# Redesigning a two-helix minibinder against a DUF86 domain protein, one mutant at a time

The target is a DUF86 domain-containing protein from Acetobacteraceae; the sequence here may be only one domain of it.

Target sequence: MIAQDLVQAAELALSMLNHRPNLLPVALDRLADETDRLLEFEGSPAAPFRDAGKRIANHLIVARAYLRVSPDQVLGALEDCLRQATLVLRLTEVLPLLPPPPLPAAWCTPARPRLAVIQGGRP

The site combines a greasy helix stripe (L87, L91, V94, L95), several arginines (R50, R55, R83, R90) with acidic D51 and D80 nearby, and a proline-rich loop from P96 to P102. The binder is a 68-residue minibinder with a short N-terminal loop and two helices.

Starting binder: NALDMSLEETRRKLAPILEEMIESQLDDMGFSSEGERERERRELARRYAEWIAAVLEWVEREKRRRAQ

In the starting model, the binder's first helix lies along the greasy stripe and reaches R55, while its second helix covers D51, P45 and the proline loop. Structures and binding outcomes alike are a prediction model's plausible estimates, not measurements. Each mutant is compared with the incumbent, the best design so far, which at first is the starting binder.

## L to M at position 14, I to E at position 17

This double mutant is much less likely to bind, by the model, so the incumbent stays. Both positions are on helix 1, where L14 rests on the target's V94 and L95, and I17 on R90 and L91. With the replacements, the model no longer settles on a binding arrangement, so there are no new contacts to read. A likely contributor is the charge that E17 brings to a greasy patch, though the pair was not separated.

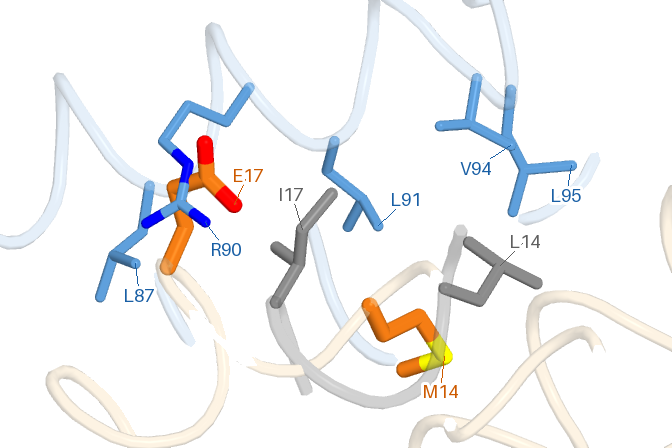
Close-up of I17E and L14M laid onto the earlier design's pose, with the old side chains gray, the new ones orange and target residues L87, R90, L91, V94 and L95 blue. Throughout, dashed lines are the polar contacts of just the one model drawn; the text goes by what most predictions agree on, which may be fewer bonds.

## Y to T at position 48

Predicted binding is essentially unchanged, and the incumbent is kept. Y48, on helix 2, hydrogen-bonds to the target's D51; the shorter T48 has no lasting contact. The pose shifts, and elsewhere the binder's Q25 gains a hydrogen bond to R55 while W51 meets W107. Those gains may offset the lost bond.

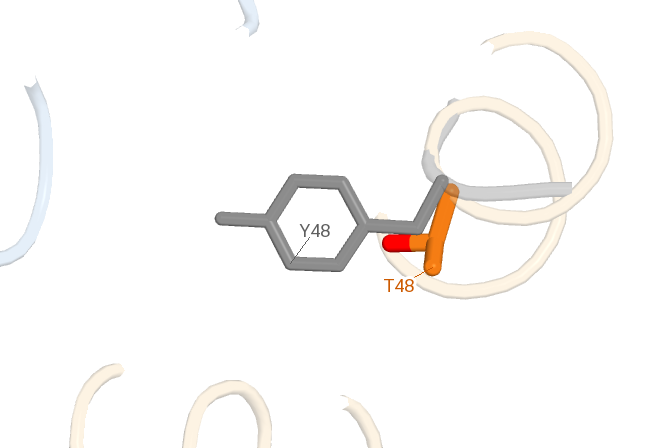
Close-up of Y48T, with the old binder laid onto the new pose; no target residue is close enough to be drawn.

## Q to E at position 25, Y to F at position 48

Together these replacements are predicted to weaken binding, and neither is kept. On helix 1, Q25 lies against the target's R55, and E25 turns that into a salt bridge. On helix 2, F48 has no hydroxyl, so the bond to D51 disappears and only a marginal contact remains. That loss may matter, but T48 also lost the bond at little cost, so the contacts don't settle the cause.

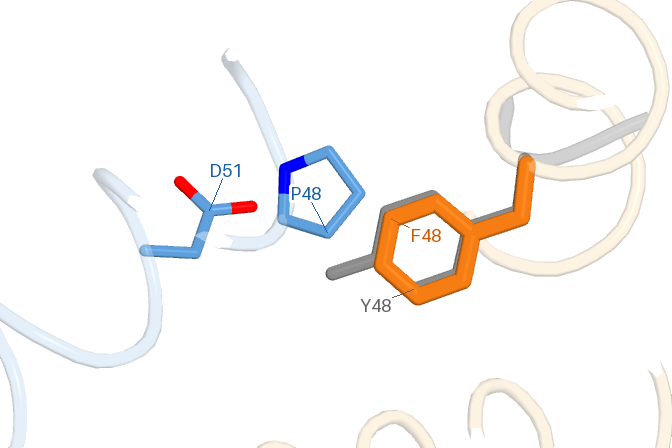
Close-up of Y48F, with target residues P48 and D51.

## R to Y at position 66

The model sees no real difference in binding, and the incumbent stands. Position 66 is near the end of helix 2, and neither R66 nor Y66 holds a lasting contact with the target. A replacement outside the interface has little to act on.

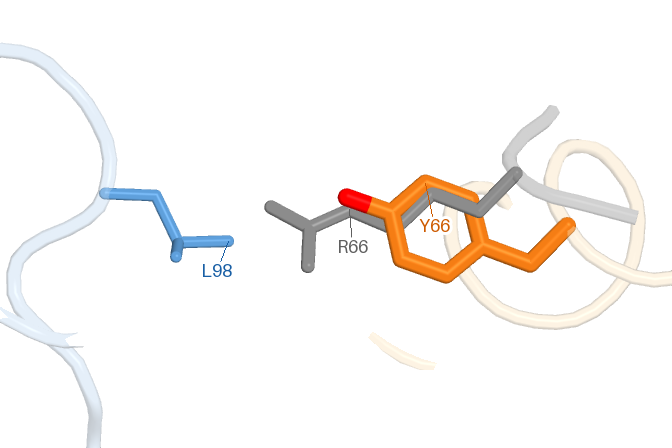
Close-up of R66Y, with target residue L98.

## E to I at position 34, A to E at position 54

This mutant is about as likely to bind as the incumbent, by the model, and is not carried forward. Both positions are on helix 2. Position 34 touches nothing on the target before or after. At position 54, E54 gains a hydrogen bond to the target's S44 that A54 could not make. The new bond may be offset by the cost of drawing a charged group away from water.

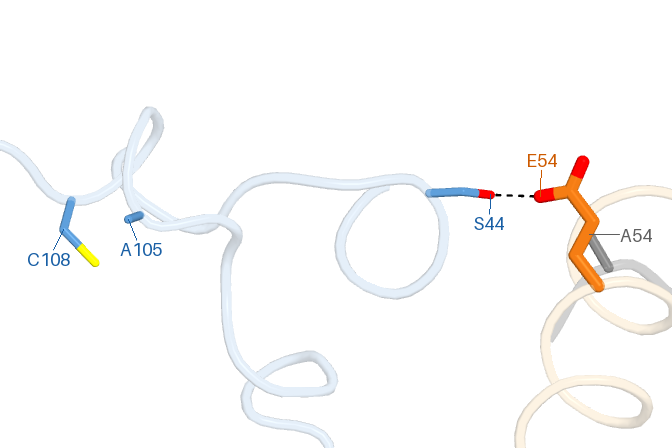
Close-up of A54E, with target residues S44, A105 and C108.

## L to F at position 14, V to I at position 55

Predicted binding is weaker, so the incumbent remains. On helix 1, F14 keeps L14's contacts with V94 and L95 and adds L91. On helix 2, I55 keeps L95 but loses V55's contact with P45. The pose also shifts: D28, W51 and W58 pick up new neighbors, but the N-terminal loop loses N1's contact with P96 and A2's backbone pairing with V94. The bulkier ring may disturb the fit, though I55 could share the blame.

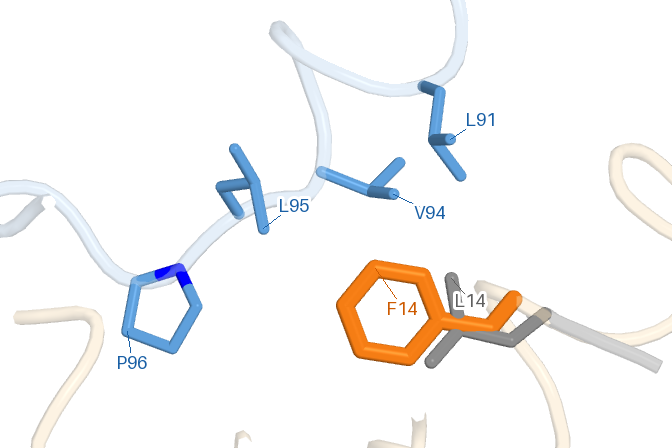
Close-up of L14F, with target residues L91, V94, L95 and P96.

## I to R at position 17, E to A at position 34

Here the mutant is much less likely to bind, by the model, and the incumbent is unchanged. I17 sits on helix 1 against R90 and L91, while E34 touches nothing on the target. No dependable binding arrangement is predicted for the pair. R17 would bring positive charge beside the target's own R90, a plausible source of repulsion.

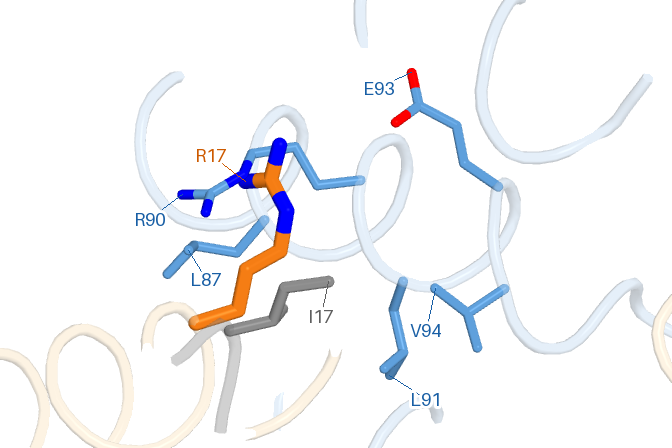
Close-up of I17R laid onto the earlier design's pose, with target residues L87, R90, L91, E93 and V94.

## R to Y at position 47

This single replacement is predicted to strengthen binding, and Y47 joins the incumbent. On helix 2, R47 forms a salt bridge with the target's D51. Y47 gives that up and lies against R112 as the pose shifts. An uncharged aromatic ring may sit more easily than an arginine beside the target's arginines.

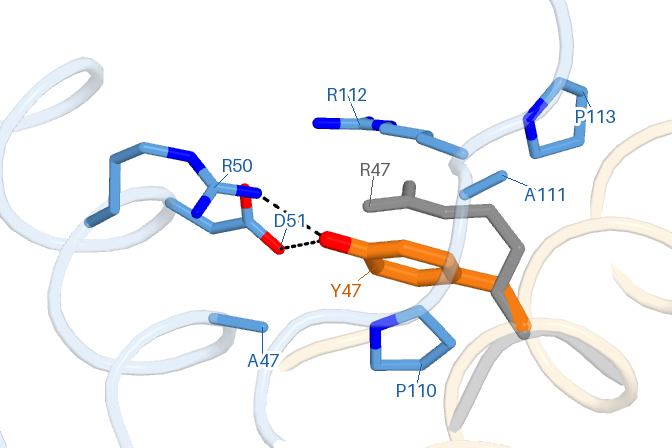
Close-up of R47Y, with target residues A47, R50, D51, P110, A111, R112 and P113.

## K to M at position 13, D to L at position 28

Predicted binding is far weaker, and both replacements are dropped. On helix 1, M13 keeps K13's contact with V94. Further along, D28 only grazes R55 and H59 in the incumbent, whereas L28 rests on H59. Losing an acid near the target's R55 may hurt, but the contacts alone don't explain so large a drop.

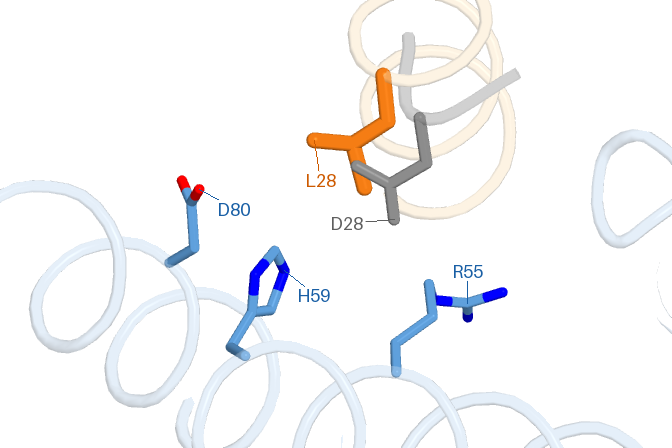
Close-up of D28L, with target residues R55, H59 and D80.

## E to Y at position 40, Y to G at position 47

By the model, this mutant is neither clearly more nor clearly less likely to bind, so the incumbent keeps Y47. Both positions are on helix 2. Y40 finds no lasting partner on the target, and neither did E40. G47 has no side chain to reach R112, and W58 loses S44, but M21 gains L91 and W51 gains F49. Those gains may compensate, which suggests that the contact with R112 is not essential.

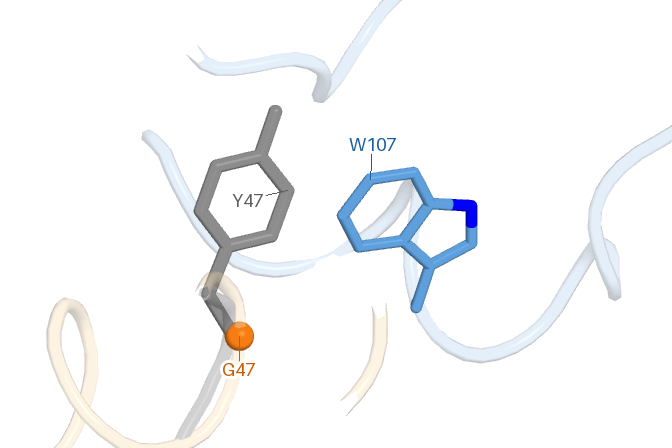
Close-up of Y47G, with the old binder laid onto the new pose and target residue W107.

## A to G at position 2, E to D at position 62

The pair is predicted to weaken binding, and the incumbent holds. In the N-terminal loop, A2 pairs backbone to backbone with the target's V94. With G2 that pairing is gone, the pose shifts, and N1 leaves P96. Position 62, on helix 2, has no lasting contact either way. Glycine's extra flexibility may loosen the loop, though E62D was not tested apart.

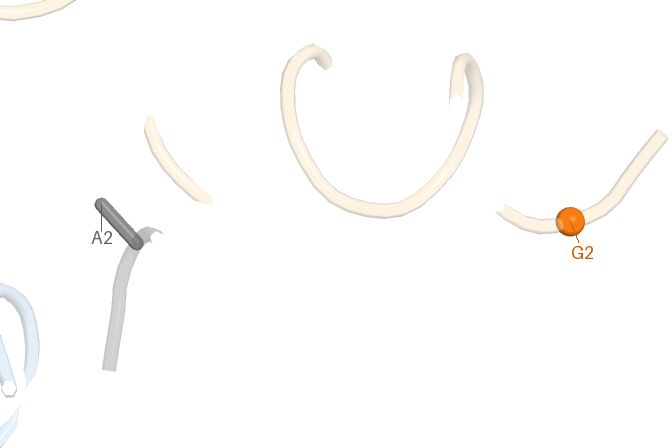
Close-up of A2G, with the old binder laid onto the new pose; no target residue is close enough to be drawn.

## S to T at position 24, E to W at position 40

Predicted binding stays level, and neither replacement is adopted. On helix 1, T24 keeps S24's hydrogen bond to Q84 and adds contact with R83. On helix 2, W40 reaches P113, which E40 did not, and W51 meets W107. The contacts don't show why these additions bring no predicted benefit.

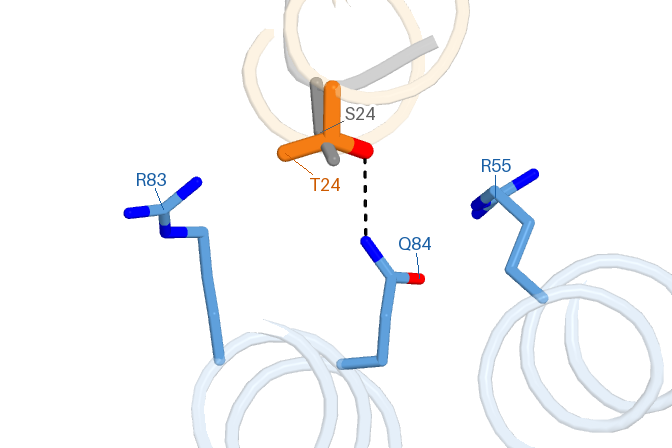
Close-up of S24T, with target residues R55, R83 and Q84.

## M to Q at position 21, Q to M at position 25

This mutant is more likely to bind, by the model, and both replacements enter the incumbent. They lie on helix 1. M21 touches P48 and L87; Q21 keeps L87 and hydrogen-bonds to R55 and Q84. Q25 touches R55; M25 keeps that and adds D51. The pose shifts, and E40 gains a salt bridge with R114. A polar side chain at 21 suits polar neighbors such as Q84, but the two replacements can't be credited separately.

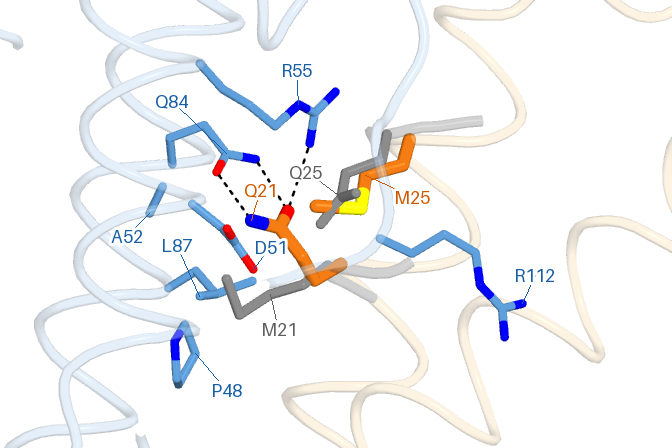
Close-up of M21Q and Q25M, with target residues P48, D51, A52, R55, Q84, L87 and R112.

## T to W at position 10, I to F at position 17

The double mutant is predicted to weaken binding severely, and the incumbent stays. On helix 1, T10 is only marginally in contact with V94, while I17 lies against L87, R90 and L91. The model finds no trustworthy arrangement for the mutant. F17 is still greasy, so size may be the problem, but W10 is also much larger than what it replaces.

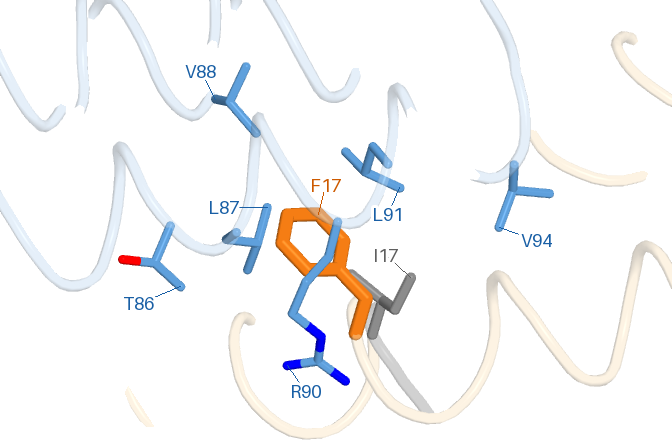
Close-up of I17F laid onto the earlier design's pose, with target residues T86, L87, V88, R90, L91 and V94.

## A to L at position 2, S to N at position 24

Predicted binding is weaker, and the incumbent is retained. L2 loses the N-terminal loop's backbone pairing with V94, and N1 again leaves P96. On helix 1, S24 hydrogen-bonds to R55 through its backbone and through a second bond; N24 keeps only glancing contacts. The lost hydrogen bonds at both sites probably contribute, in unknown proportion.

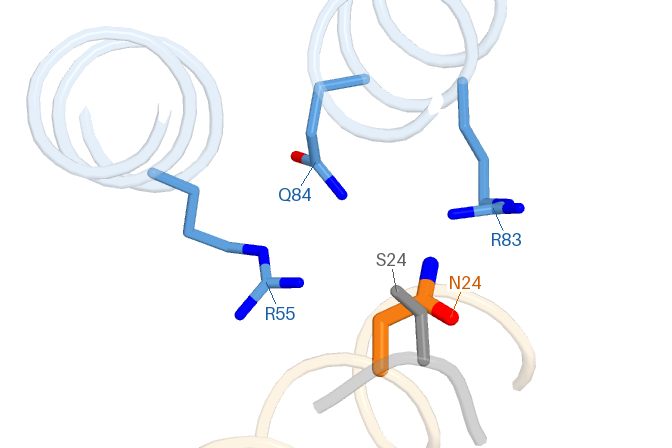
Close-up of S24N, with target residues R55, R83 and Q84.

## I to E at position 17, S to D at position 24

By the model, this mutant is much less likely to bind, and nothing is carried forward. Both positions are on helix 1: I17 covers L87, R90 and L91, and S24 bonds to R55. The prediction yields no reliable pose. As an inference, a charge at position 17 is poorly matched to L87 and L91; D24's own effect is hidden.

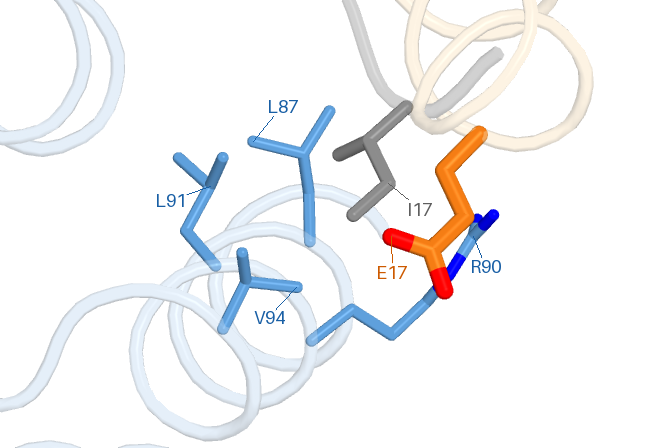
Close-up of I17E laid onto the earlier design's pose, with target residues L87, R90, L91 and V94.

## S to L at position 24, F to L at position 31

The pair is predicted to strengthen binding, and both replacements join the incumbent. On helix 1, L24 gives up S24's hydrogen bonds to R55 but lies against R55, R83 and Q84. Position 31, in the loop between the helices, has no lasting target contact before or after. Q21 and M25 lose contacts with R55, while E20 gains L87 and W58 gains P99. The larger greasy surface of L24 may outweigh the lost bonds.

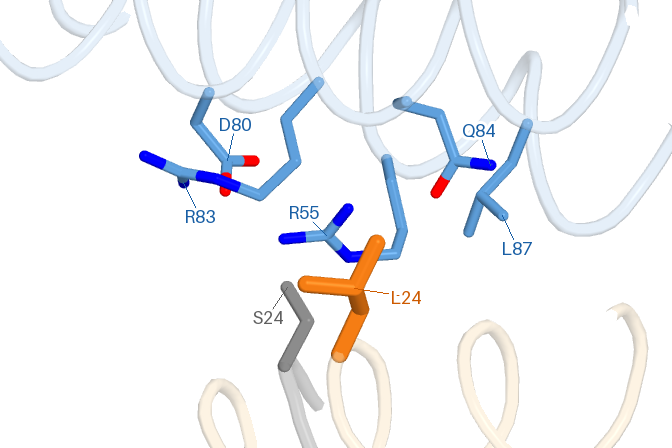
Close-up of S24L, with target residues R55, D80, R83, Q84 and L87.

## Y to G at position 48

Alone, this replacement is predicted to weaken binding, so the incumbent keeps Y48. On helix 2, the binder's Y48 rests on the target's P48 and hydrogen-bonds to D51. G48 merely brushes W107. The pose shifts, Y47 trades its D51 contacts for W107, and L24 leaves R55. Losing the whole aromatic side chain is a reasonable explanation.

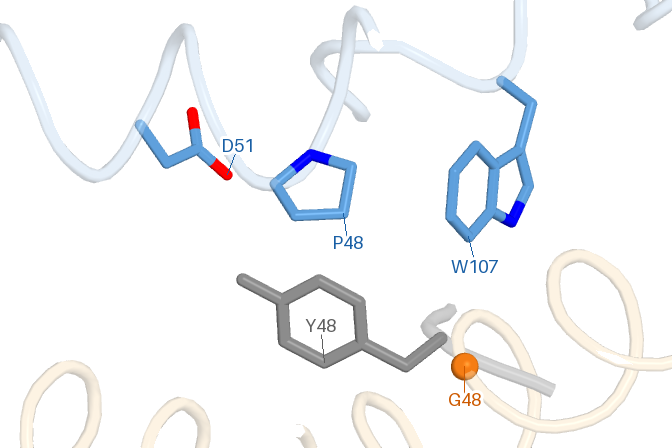
Close-up of Y48G, with target residues P48, D51 and W107.

## The final design

The best design is the incumbent carrying R47Y, M21Q, Q25M, S24L and F31L. By the model, it is far more likely to bind than the starting binder, with a confidently predicted interface.

Final binder: NALDMSLEETRRKLAPILEEQIELMLDDMGLSSEGERERERRELARYYAEWIAAVLEWVEREKRRRAQ

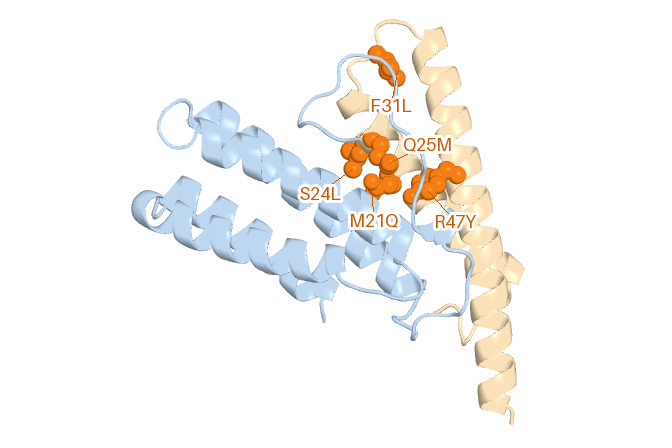
The whole final complex, with the target pale blue, the binder pale orange and the side chains that differ from the start shown as orange spheres.

## What this target wants from a binder

The predictions favor a greasy stripe on helix 1 facing L87, L91, V94 and L95. Keep isoleucine at position 17: E, R and F all did badly there, though always beside a second replacement. Leucine at 14 looks sound, since neither mutant with M or F there improved on it.

Toward R55, R83 and Q84, the final model uses Q21, L24 and M25. Position 24 tolerates threonine and seems to welcome leucine, while N and D appeared only in losing pairs. Keeping an acid at 28, near R55, is prudent, though D28L was tested only alongside K13M.

On helix 2, tyrosine at 47 is favored over arginine. Tyrosine at 48 is the safer choice near D51: glycine is predicted to be worse, but threonine cost little in an earlier background. W51 and W58, never varied, cover P45, L95 and the proline loop in the final model.

Leave alanine at position 2, because both mutants that changed it lost the backbone pairing with V94 and were predicted to bind less well. Avoid charge at position 17, and expect little from positions 34 and 66, which lie outside the contacts.